# Interface substitutions in a minibinder against a DinB-like protein

The target is a DinB-like domain-containing protein from the Bacteroidota/Chlorobiota group, possibly represented here by a single domain. Its site combines helices and loops bearing hydrophobic side chains, histidines and arginines.

Target sequence: MPSPDIASPQIERYLQGFRDIKSNAEALVHGTDDEILNTPPAPDAWSAIQCFDHLNTAGWLLLARMERSINDAEENGPYGEGPFEYGFVSRMMIRLMQPSSRLSIPAPASYAPDAHNTLEPHAVTTEFLQLQDDLIHCCERSTGLDLRNVRVASPAVPIVSISLGAWYEATIAHEERHLAQARNAVRAAIDV

Starting minibinder, 63 residues in three helices: MSQKERILKFLEYILDELEEYGEEDDKDFYNFAEDMYNSIKDGDDSFLDKDSEYYNFFFFFFY

Predicted complex (target, then binder):
Amino acid sequence: MPSPDIASPQIERYLQGFRDIKSNAEALVHGTDDEILNTPPAPDAWSAIQCFDHLNTAGWLLLARMERSINDAEENGPYGEGPFEYGFVSRMMIRLMQPSSRLSIPAPASYAPDAHNTLEPHAVTTEFLQLQDDLIHCCERSTGLDLRNVRVASPAVPIVSISLGAWYEATIAHEERHLAQARNAVRAAIDV
Amino acid sequence: MSQKERILKFLEYILDELEEYGEEDDKDFYNFAEDMYNSIKDGDDSFLDKDSEYYNFFFFFFY
Repeated sequence: MPSPDIASPQIERYLQGFRDIKSNAEALVHGTDDEILNTPPAPDAWSAIQCFDHLNTAGWLLLARMERSINDAEENGPYGEGPFEYGFVSRMMIRLMQPSSRLSIPAPASYAPDAHNTLEPHAVTTEFLQLQDDLIHCCERSTGLDLRNVRVASPAVPIVSISLGAWYEATIAHEERHLAQARNAVRAAIDV
Repeated sequence: MSQKERILKFLEYILDELEEYGEEDDKDFYNFAEDMYNSIKDGDDSFLDKDSEYYNFFFFFFY
């Protein structure tokens, strides 16, 4: 049997990004009481667990679309070897998801969490860790696929389709942003 | 600045970037963002309706 395929440097970077996020989320939750995890730092701000719940909602919707595109691409292509460069809309989305994004636009009130938080921290966290494992698996399956030309339509705005590889980068950036937000919420709740 | 004004400012940013750097394949996305901008500017609050395509667009970029 031939040796397993070696993931490209881009795929290895994405895998490391998800593994780091998983490890950092575990560390944050492991040493923190459930009451603290559920304490919003301000009346109009998300608690740490609300951040993870949001990521779960967004992540599962995207993962379903990713899996369909990957299943098709494994059979039908397009195949390719990196390094891959993504198009303008893909790069714009990655930029907008960064933790240091210059645009801070609050969600409409209808997107805000309920002021009474009833989330179960262990259930939400277990789900988030499983989501990371599934994203890692998708990323591993992407070895040998053309990360630029395999495209995944947004679950929220289907007319928008960006590169599979750009979804990995954007998701990592998005998760890092909300993980930082979650960490800050824990700090604020402890200092009360 | 109101939440509506912040949303309009974000849409202006997106439209400006697409106008300068966008490609022909981006036209459907540009047209959608432009329609959303004009609708909200004209007082249409449908972007707050969770069943609307404008709500889904906004959610995509902010969450």

All structures and outcomes described here are computed rather than measured. Each candidate is made from, and compared with, the baseline, meaning the best design so far. Its substitutions carry forward only if it becomes the new baseline.

## 1. Glutamate in place of Asp25

The variant with glutamate in place of Asp25 is predicted to bind better and becomes the baseline. In binder helix 2, the aspartate makes no consistent target contact, whereas the glutamate forms salt bridges with target Arg148 and Arg151. Its extra methylene probably brings the carboxylate within reach of these arginines.

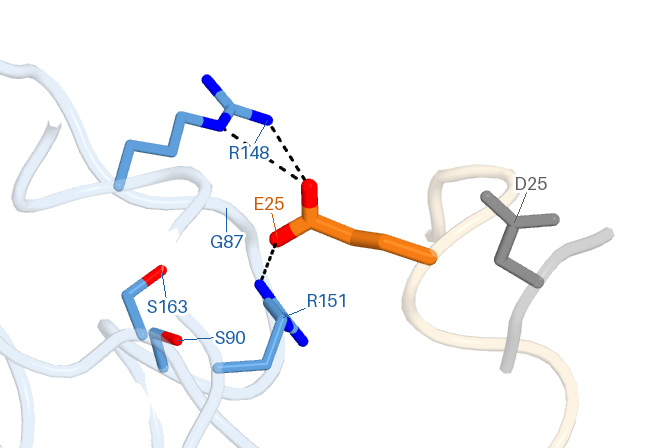
Glutamate (orange) in place of Asp25 (gray), with target residues including Arg148 and Arg151 in blue. In every panel, a dashed line is a polar contact in that particular model; some don't hold up in repeat predictions, and the text doesn't count them.

## 2. Aspartate in place of Gln3, asparagine in place of Tyr63

With aspartate in place of Gln3 and asparagine in place of Tyr63, the modelled binder looks better, and both substitutions are retained. The pose shifts. Binder position 3 exchanges a hydrogen bond to the target's Ser104 backbone for bonds to its Ala109 and Ser110. The smaller terminal residue stays against target Trp46 but bonds to the backbone of target Tyr111 instead of Ile105. Either substitution could be responsible.

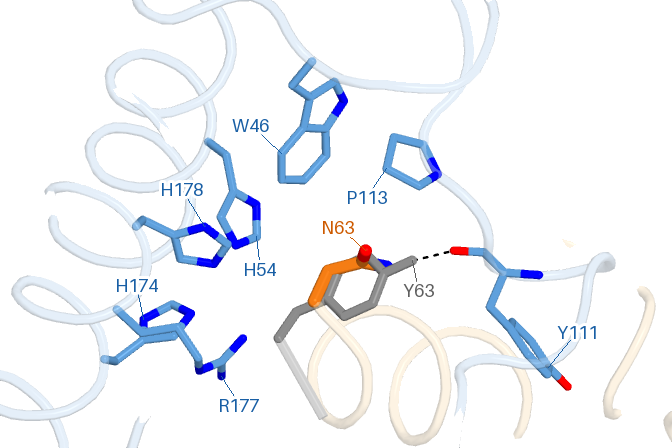
Asparagine in place of Tyr63, with target Trp46, His54, Tyr111, His174 and His178.

## 3. Methionine in place of Phe32, phenylalanine in place of Asn56

Methionine in place of Phe32 with phenylalanine in place of Asn56 amounts to a large predicted loss for binding. The methionine preserves contact with target Val157 and Val160, while the new ring reaches target Pro108 and Tyr111. The binder shifts and its Asp3 loses contacts with that loop, possibly through crowding, although neither substitution is tested alone.

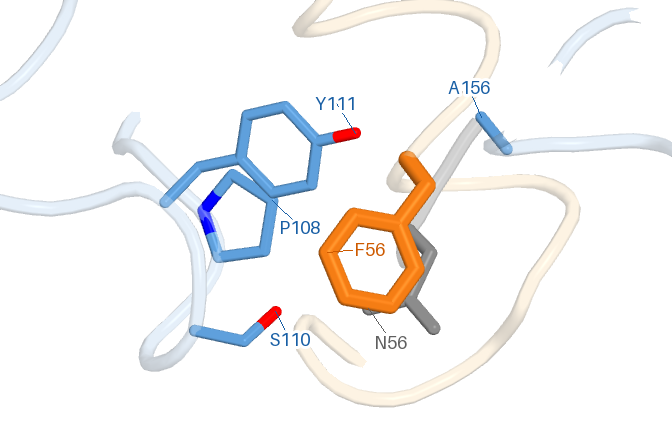
Phenylalanine in place of Asn56, with target Pro108, Tyr111 and Ala156.

## 4. Proline in place of Asp3, arginine in place of Phe59

The variant with proline in place of Asp3 and arginine in place of Phe59 is expected to bind worse. The arginine still rests against target Tyr111, but the hydrogen bonds from binder position 3 to target Ala109 and Ser110 disappear. Proline's lack of a polar side chain plausibly contributes.

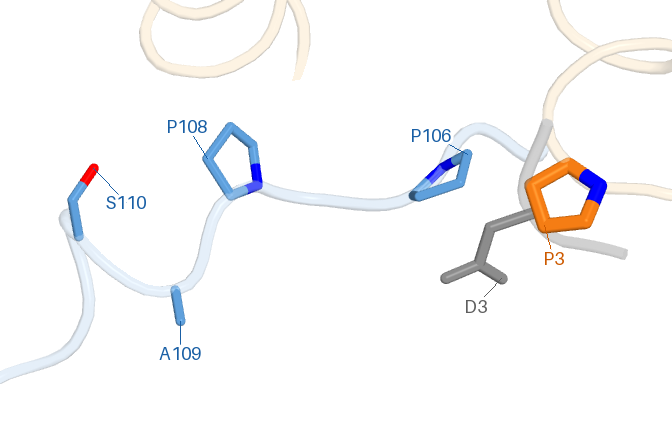
Proline in place of Asp3, with target Pro106, Pro108, Ala109 and Ser110.

## 5. Alanine in place of Asp26, histidine in place of Phe29

With alanine in place of Asp26 and histidine in place of Phe29, the predicted binder looks far worse. In the baseline, the aspartate bonds to the backbone of target Val89, and the phenylalanine lies against target Val89, Met92 and Val160. Disturbing either could be costly, but the candidate cannot be placed reliably, so its contacts are unknown.

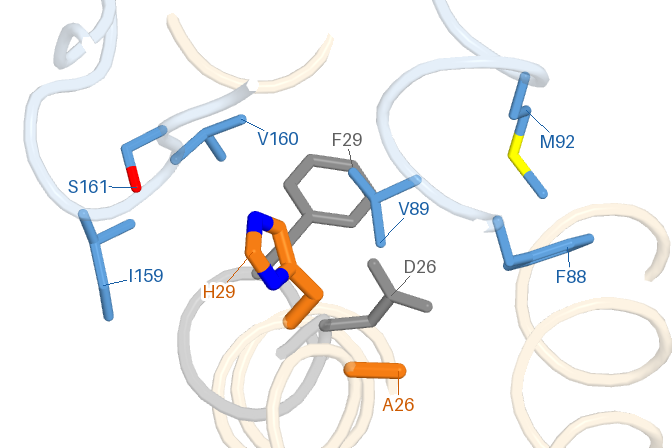
Alanine in place of Asp26 and histidine in place of Phe29, with target Val89, Met92 and Val160.

## 6. Leucine in place of Glu23

Leucine in place of Glu23 reads as a computed loss for binding. From a binder loop, the glutamate forms salt bridges with target Arg91 and Arg148 and bonds to the backbone of target Phe88. Leucine merely grazes Phe88, suggesting that this position needs a carboxylate more than hydrophobic bulk.

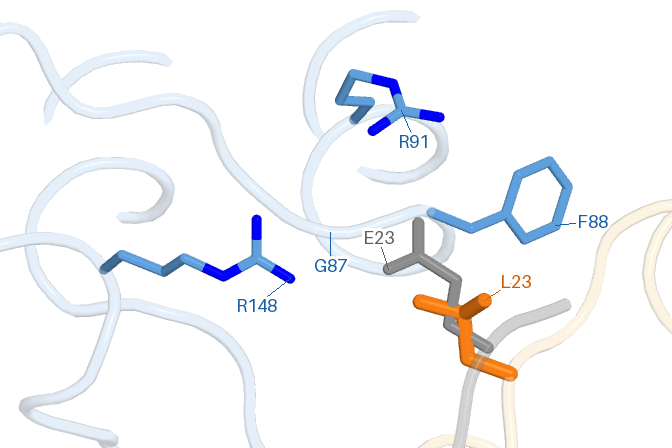
Leucine in place of Glu23, with target Phe88, Arg91 and Arg148.

## 7. Glycine in place of Asp26

The variant with glycine in place of Asp26 is predicted to bind worse. The hydrogen bond to the backbone of target Val89 disappears, the pose changes, and binder Asp3 loses its bonds to the target backbone. The aspartate at position 26 probably helps seat helix 2, which glycine may also make more flexible.

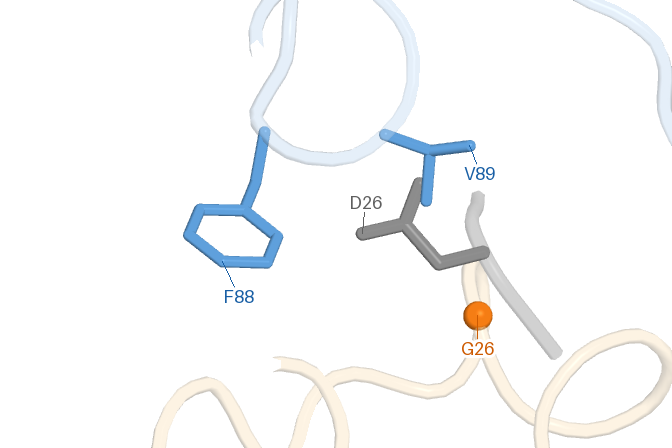
Glycine in place of Asp26, with target Phe88 and Val89.

## 8. Tyrosine in place of Arg6, aspartate in place of Phe60

With tyrosine in place of Arg6 and aspartate in place of Phe60, the modelled binder looks worse. Tyrosine touches target Ile105 and Pro106 but lacks the arginine's hydrogen bond to the Pro106 backbone. In helix 3, aspartate gives up most of the ring's packing against target His54 and Ala58. Both losses may matter.

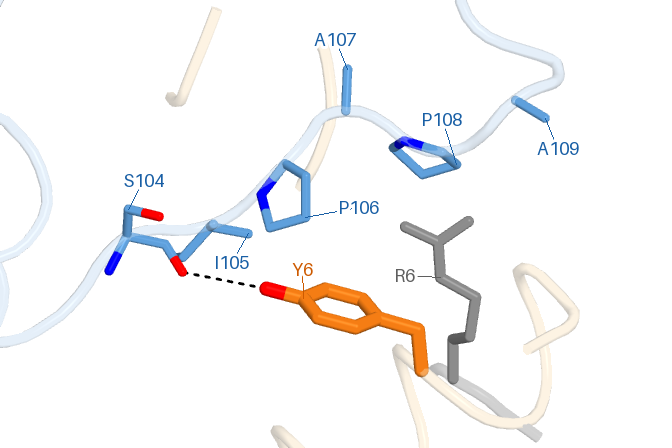
Tyrosine in place of Arg6, with target Ile105, Pro106 and Pro108.

## 9. Arginine in place of Tyr21

Arginine in place of Tyr21 represents a predicted loss for binding. This helix 1 position still meets target Phe88, but now puts a positive charge near target Arg91. Repulsion may explain the altered pose, in which binder Asp3 loses contacts with target Pro108 through Ser110.

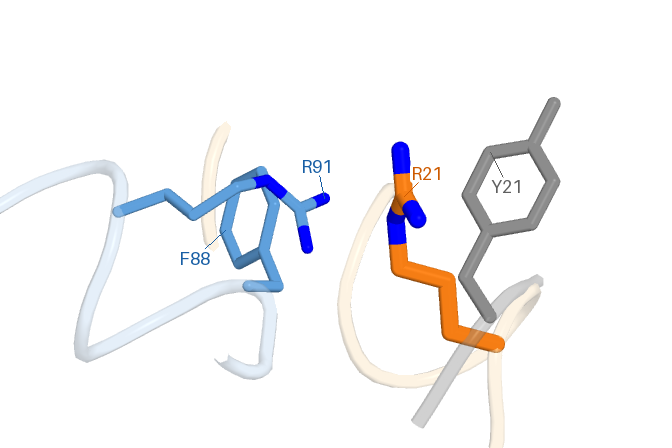
Arginine in place of Tyr21, with the old binder superimposed on the new pose beside target Phe88 and Arg91.

## 10. Valine in place of Ile14, tyrosine in place of Phe32

The variant with valine in place of Ile14 and tyrosine in place of Phe32 is computed to bind worse. The shorter valine scarcely reaches target Met92, which isoleucine contacts, and the tyrosine leaves target Val157 and Val160 for Ile159. Poorer hydrophobic fit at either position could account for the result.

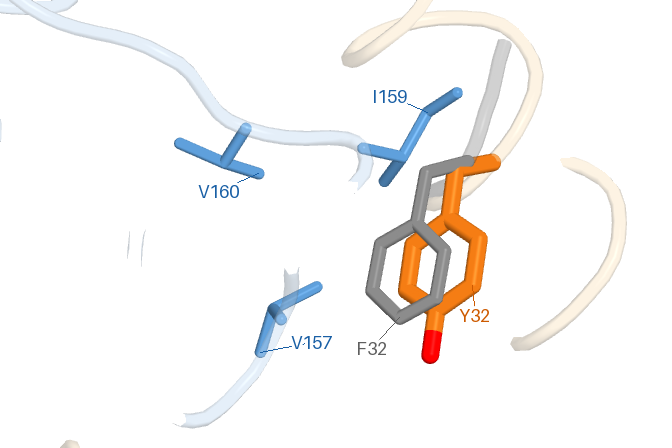
Tyrosine in place of Phe32, with target Val157, Ile159 and Val160.

## 11. Glutamine in place of Glu25, leucine in place of Phe47

With glutamine in place of Glu25 and leucine in place of Phe47, the predicted binder looks far worse. Neutral glutamine forfeits the salt bridges to target Arg148 and Arg151, binder loop position 47 loses its backbone bond to target Tyr111, and the pose moves. A need for charge agrees with candidate 1, although the leucine's share is unresolved.

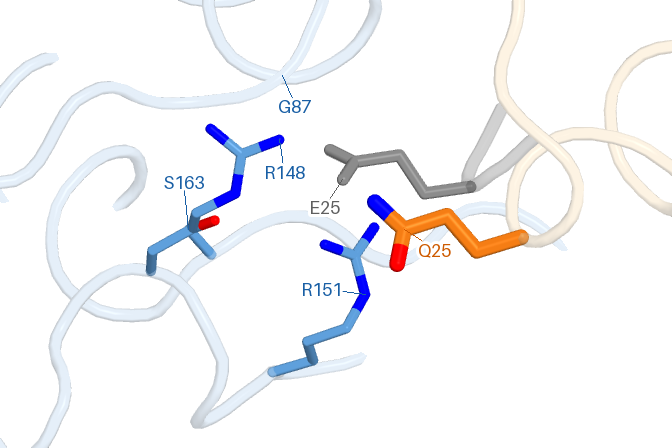
Glutamine in place of Glu25, with target Arg148 and Arg151.

## 12. Threonine in place of Asn63

Threonine in place of Asn63 comes out as a modelled loss for binding. It remains against target Trp46 and bonds to target His54 and His178, but the bonds to target His174 and the Tyr111 backbone are gone. Its short, branched side chain probably cannot match the reach of the amide.

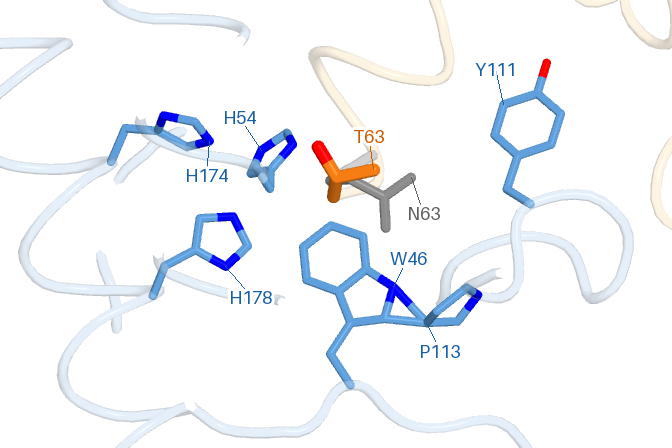
Threonine in place of Asn63, with target Trp46, His54, Tyr111, His174 and His178.

## 13. Histidine in place of Phe32, leucine in place of Phe62

The variant with histidine in place of Phe32 and leucine in place of Phe62 is expected to bind far worse. In a shifted pose, histidine trades target Val157 and Val160 for Ile159. Leucine touches target Leu103 and Ile105 but misses Ala107, Pro108 and Tyr111, which the broader ring covers. Either loss of packing could contribute.

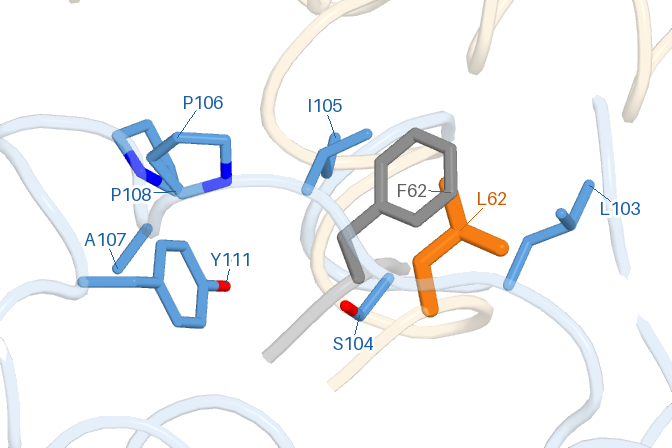
Leucine in place of Phe62, with target Leu103, Ile105, Ala107, Pro108 and Tyr111.

## 14. Tyrosine in place of Phe10, aspartate in place of Glu17

With tyrosine in place of Phe10 and aspartate in place of Glu17, the modelled binder looks better, and both helix 1 substitutions enter the baseline. The ring moves from target Ile105 to Leu103, which binder Phe61 now also touches, while the shortened acid stays against target Phe88. These small rearrangements do not clearly explain the gain.

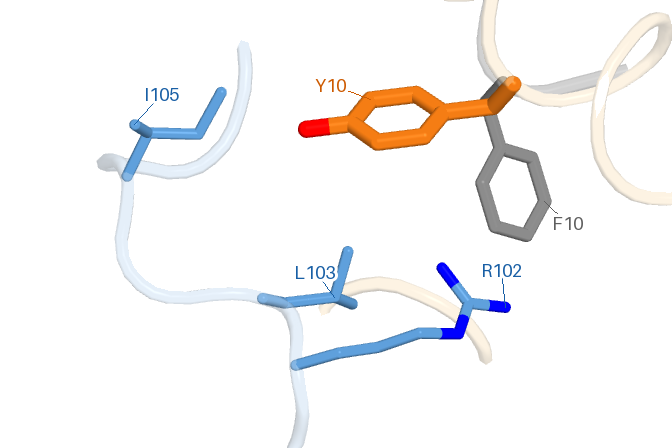
Tyrosine in place of Phe10, with target Arg102, Leu103 and Ile105.

## 15. Leucine in place of both Asp3 and Phe60

Leucine in place of both Asp3 and Phe60 amounts to a large predicted loss for binding. Binder position 3 abandons target Pro108 and its hydrogen bond to Ser110 for Leu103 and Ile105. Binder position 60 moves from target His54 and Ala58 to Met93. The pose shifts, and the new hydrophobic contacts apparently fail to compensate.

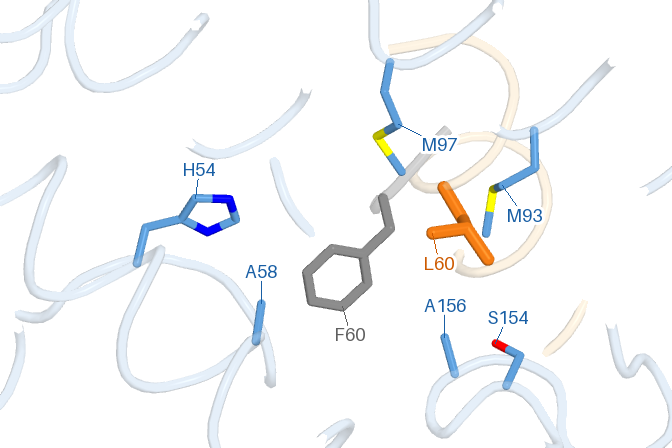
Leucine in place of Phe60, with target His54, Ala58 and Met93.

## 16. Valine in place of Leu18

The variant with valine in place of Leu18 is predicted to bind better and becomes the baseline. Leucine contacts target Phe88, whereas valine meets both Phe88 and Val89. Branching closer to the backbone of helix 1 may fit this hydrophobic patch more snugly.

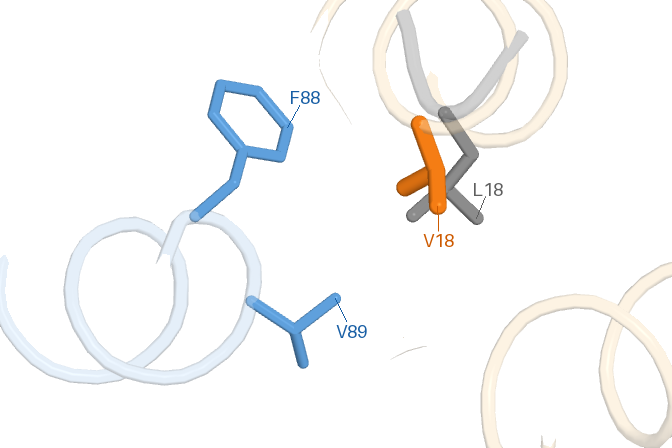
Valine in place of Leu18, with target Phe88 and Val89.

## 17. Methionine in place of Glu23

With methionine in place of Glu23, the computed binder looks far worse. The salt bridges to target Arg91 and Arg148 and the bond to the Phe88 backbone give way to glancing contacts, and the binder shifts. As with leucine here, a hydrophobic side chain seems unable to replace the carboxylate.

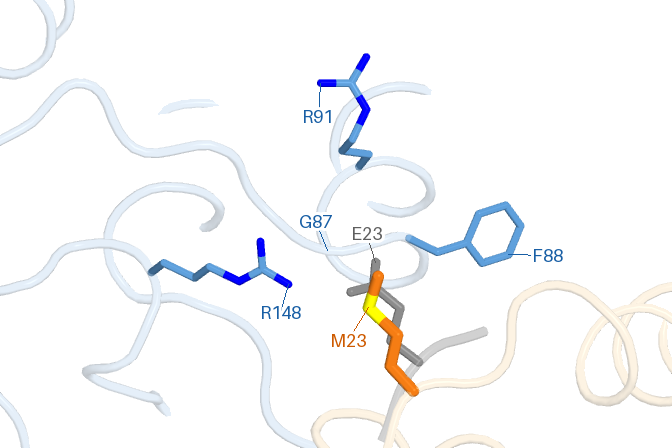
Methionine in place of Glu23, with target Gly87, Phe88, Arg91 and Arg148.

## The resulting design and the target's preferences

Candidate 16 is the best design overall, with a confidently modelled interface and far better predicted binding than the start. It carries the new residues Asp3, Tyr10, Asp17, Val18, Glu25 and Asn63.

Final sequence: MSDKERILKYLEYILDDVEEYGEEEDKDFYNFAEDMYNSIKDGDDSFLDKDSEYYNFFFFFFN

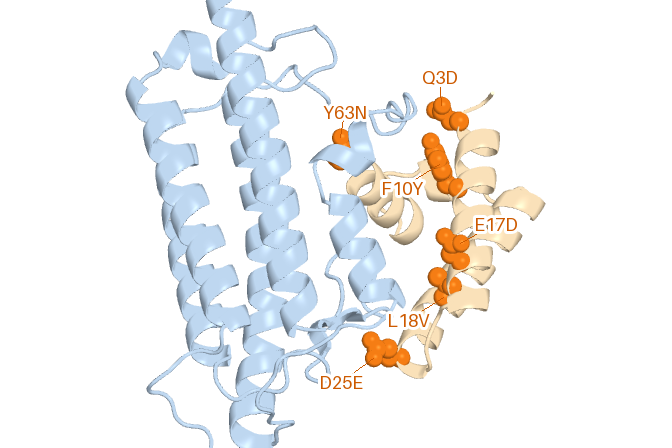
The final complex, with the target pale blue, the binder pale orange and the substituted side chains as orange spheres.

The predictions favor an acidic stretch leading into binder helix 2: Glu23 facing target Arg91 and Arg148, Glu25 reaching target Arg148 and Arg151, and Asp26 bonding to the backbone of target Val89. Single substitutions support each of these. They also support compact Val18 and aromatic Tyr21 on the binder against target Phe88, and asparagine over threonine at binder position 63, beside target Trp46 and Tyr111.

Less certainly, because the evidence comes from paired substitutions, the predictions favor hydrogen bonding from binder Asp3 and Arg6 to the target loop spanning Pro106 to Ser110. The same holds for hydrophobic packing by binder Ile14, Phe29 and Phe32 across target Met92, Val157 and Val160, and by binder Phe62 against target Pro108 and Tyr111.

They disfavor removing the binder's charges at positions 23, 25 and 26, placing a positive charge near target Arg91, and, tentatively, exchanging the interface phenylalanines for smaller or charged residues. New hydrophobic contacts are not expected to help when they come at the cost of the polar interactions that appear to hold the binder in position.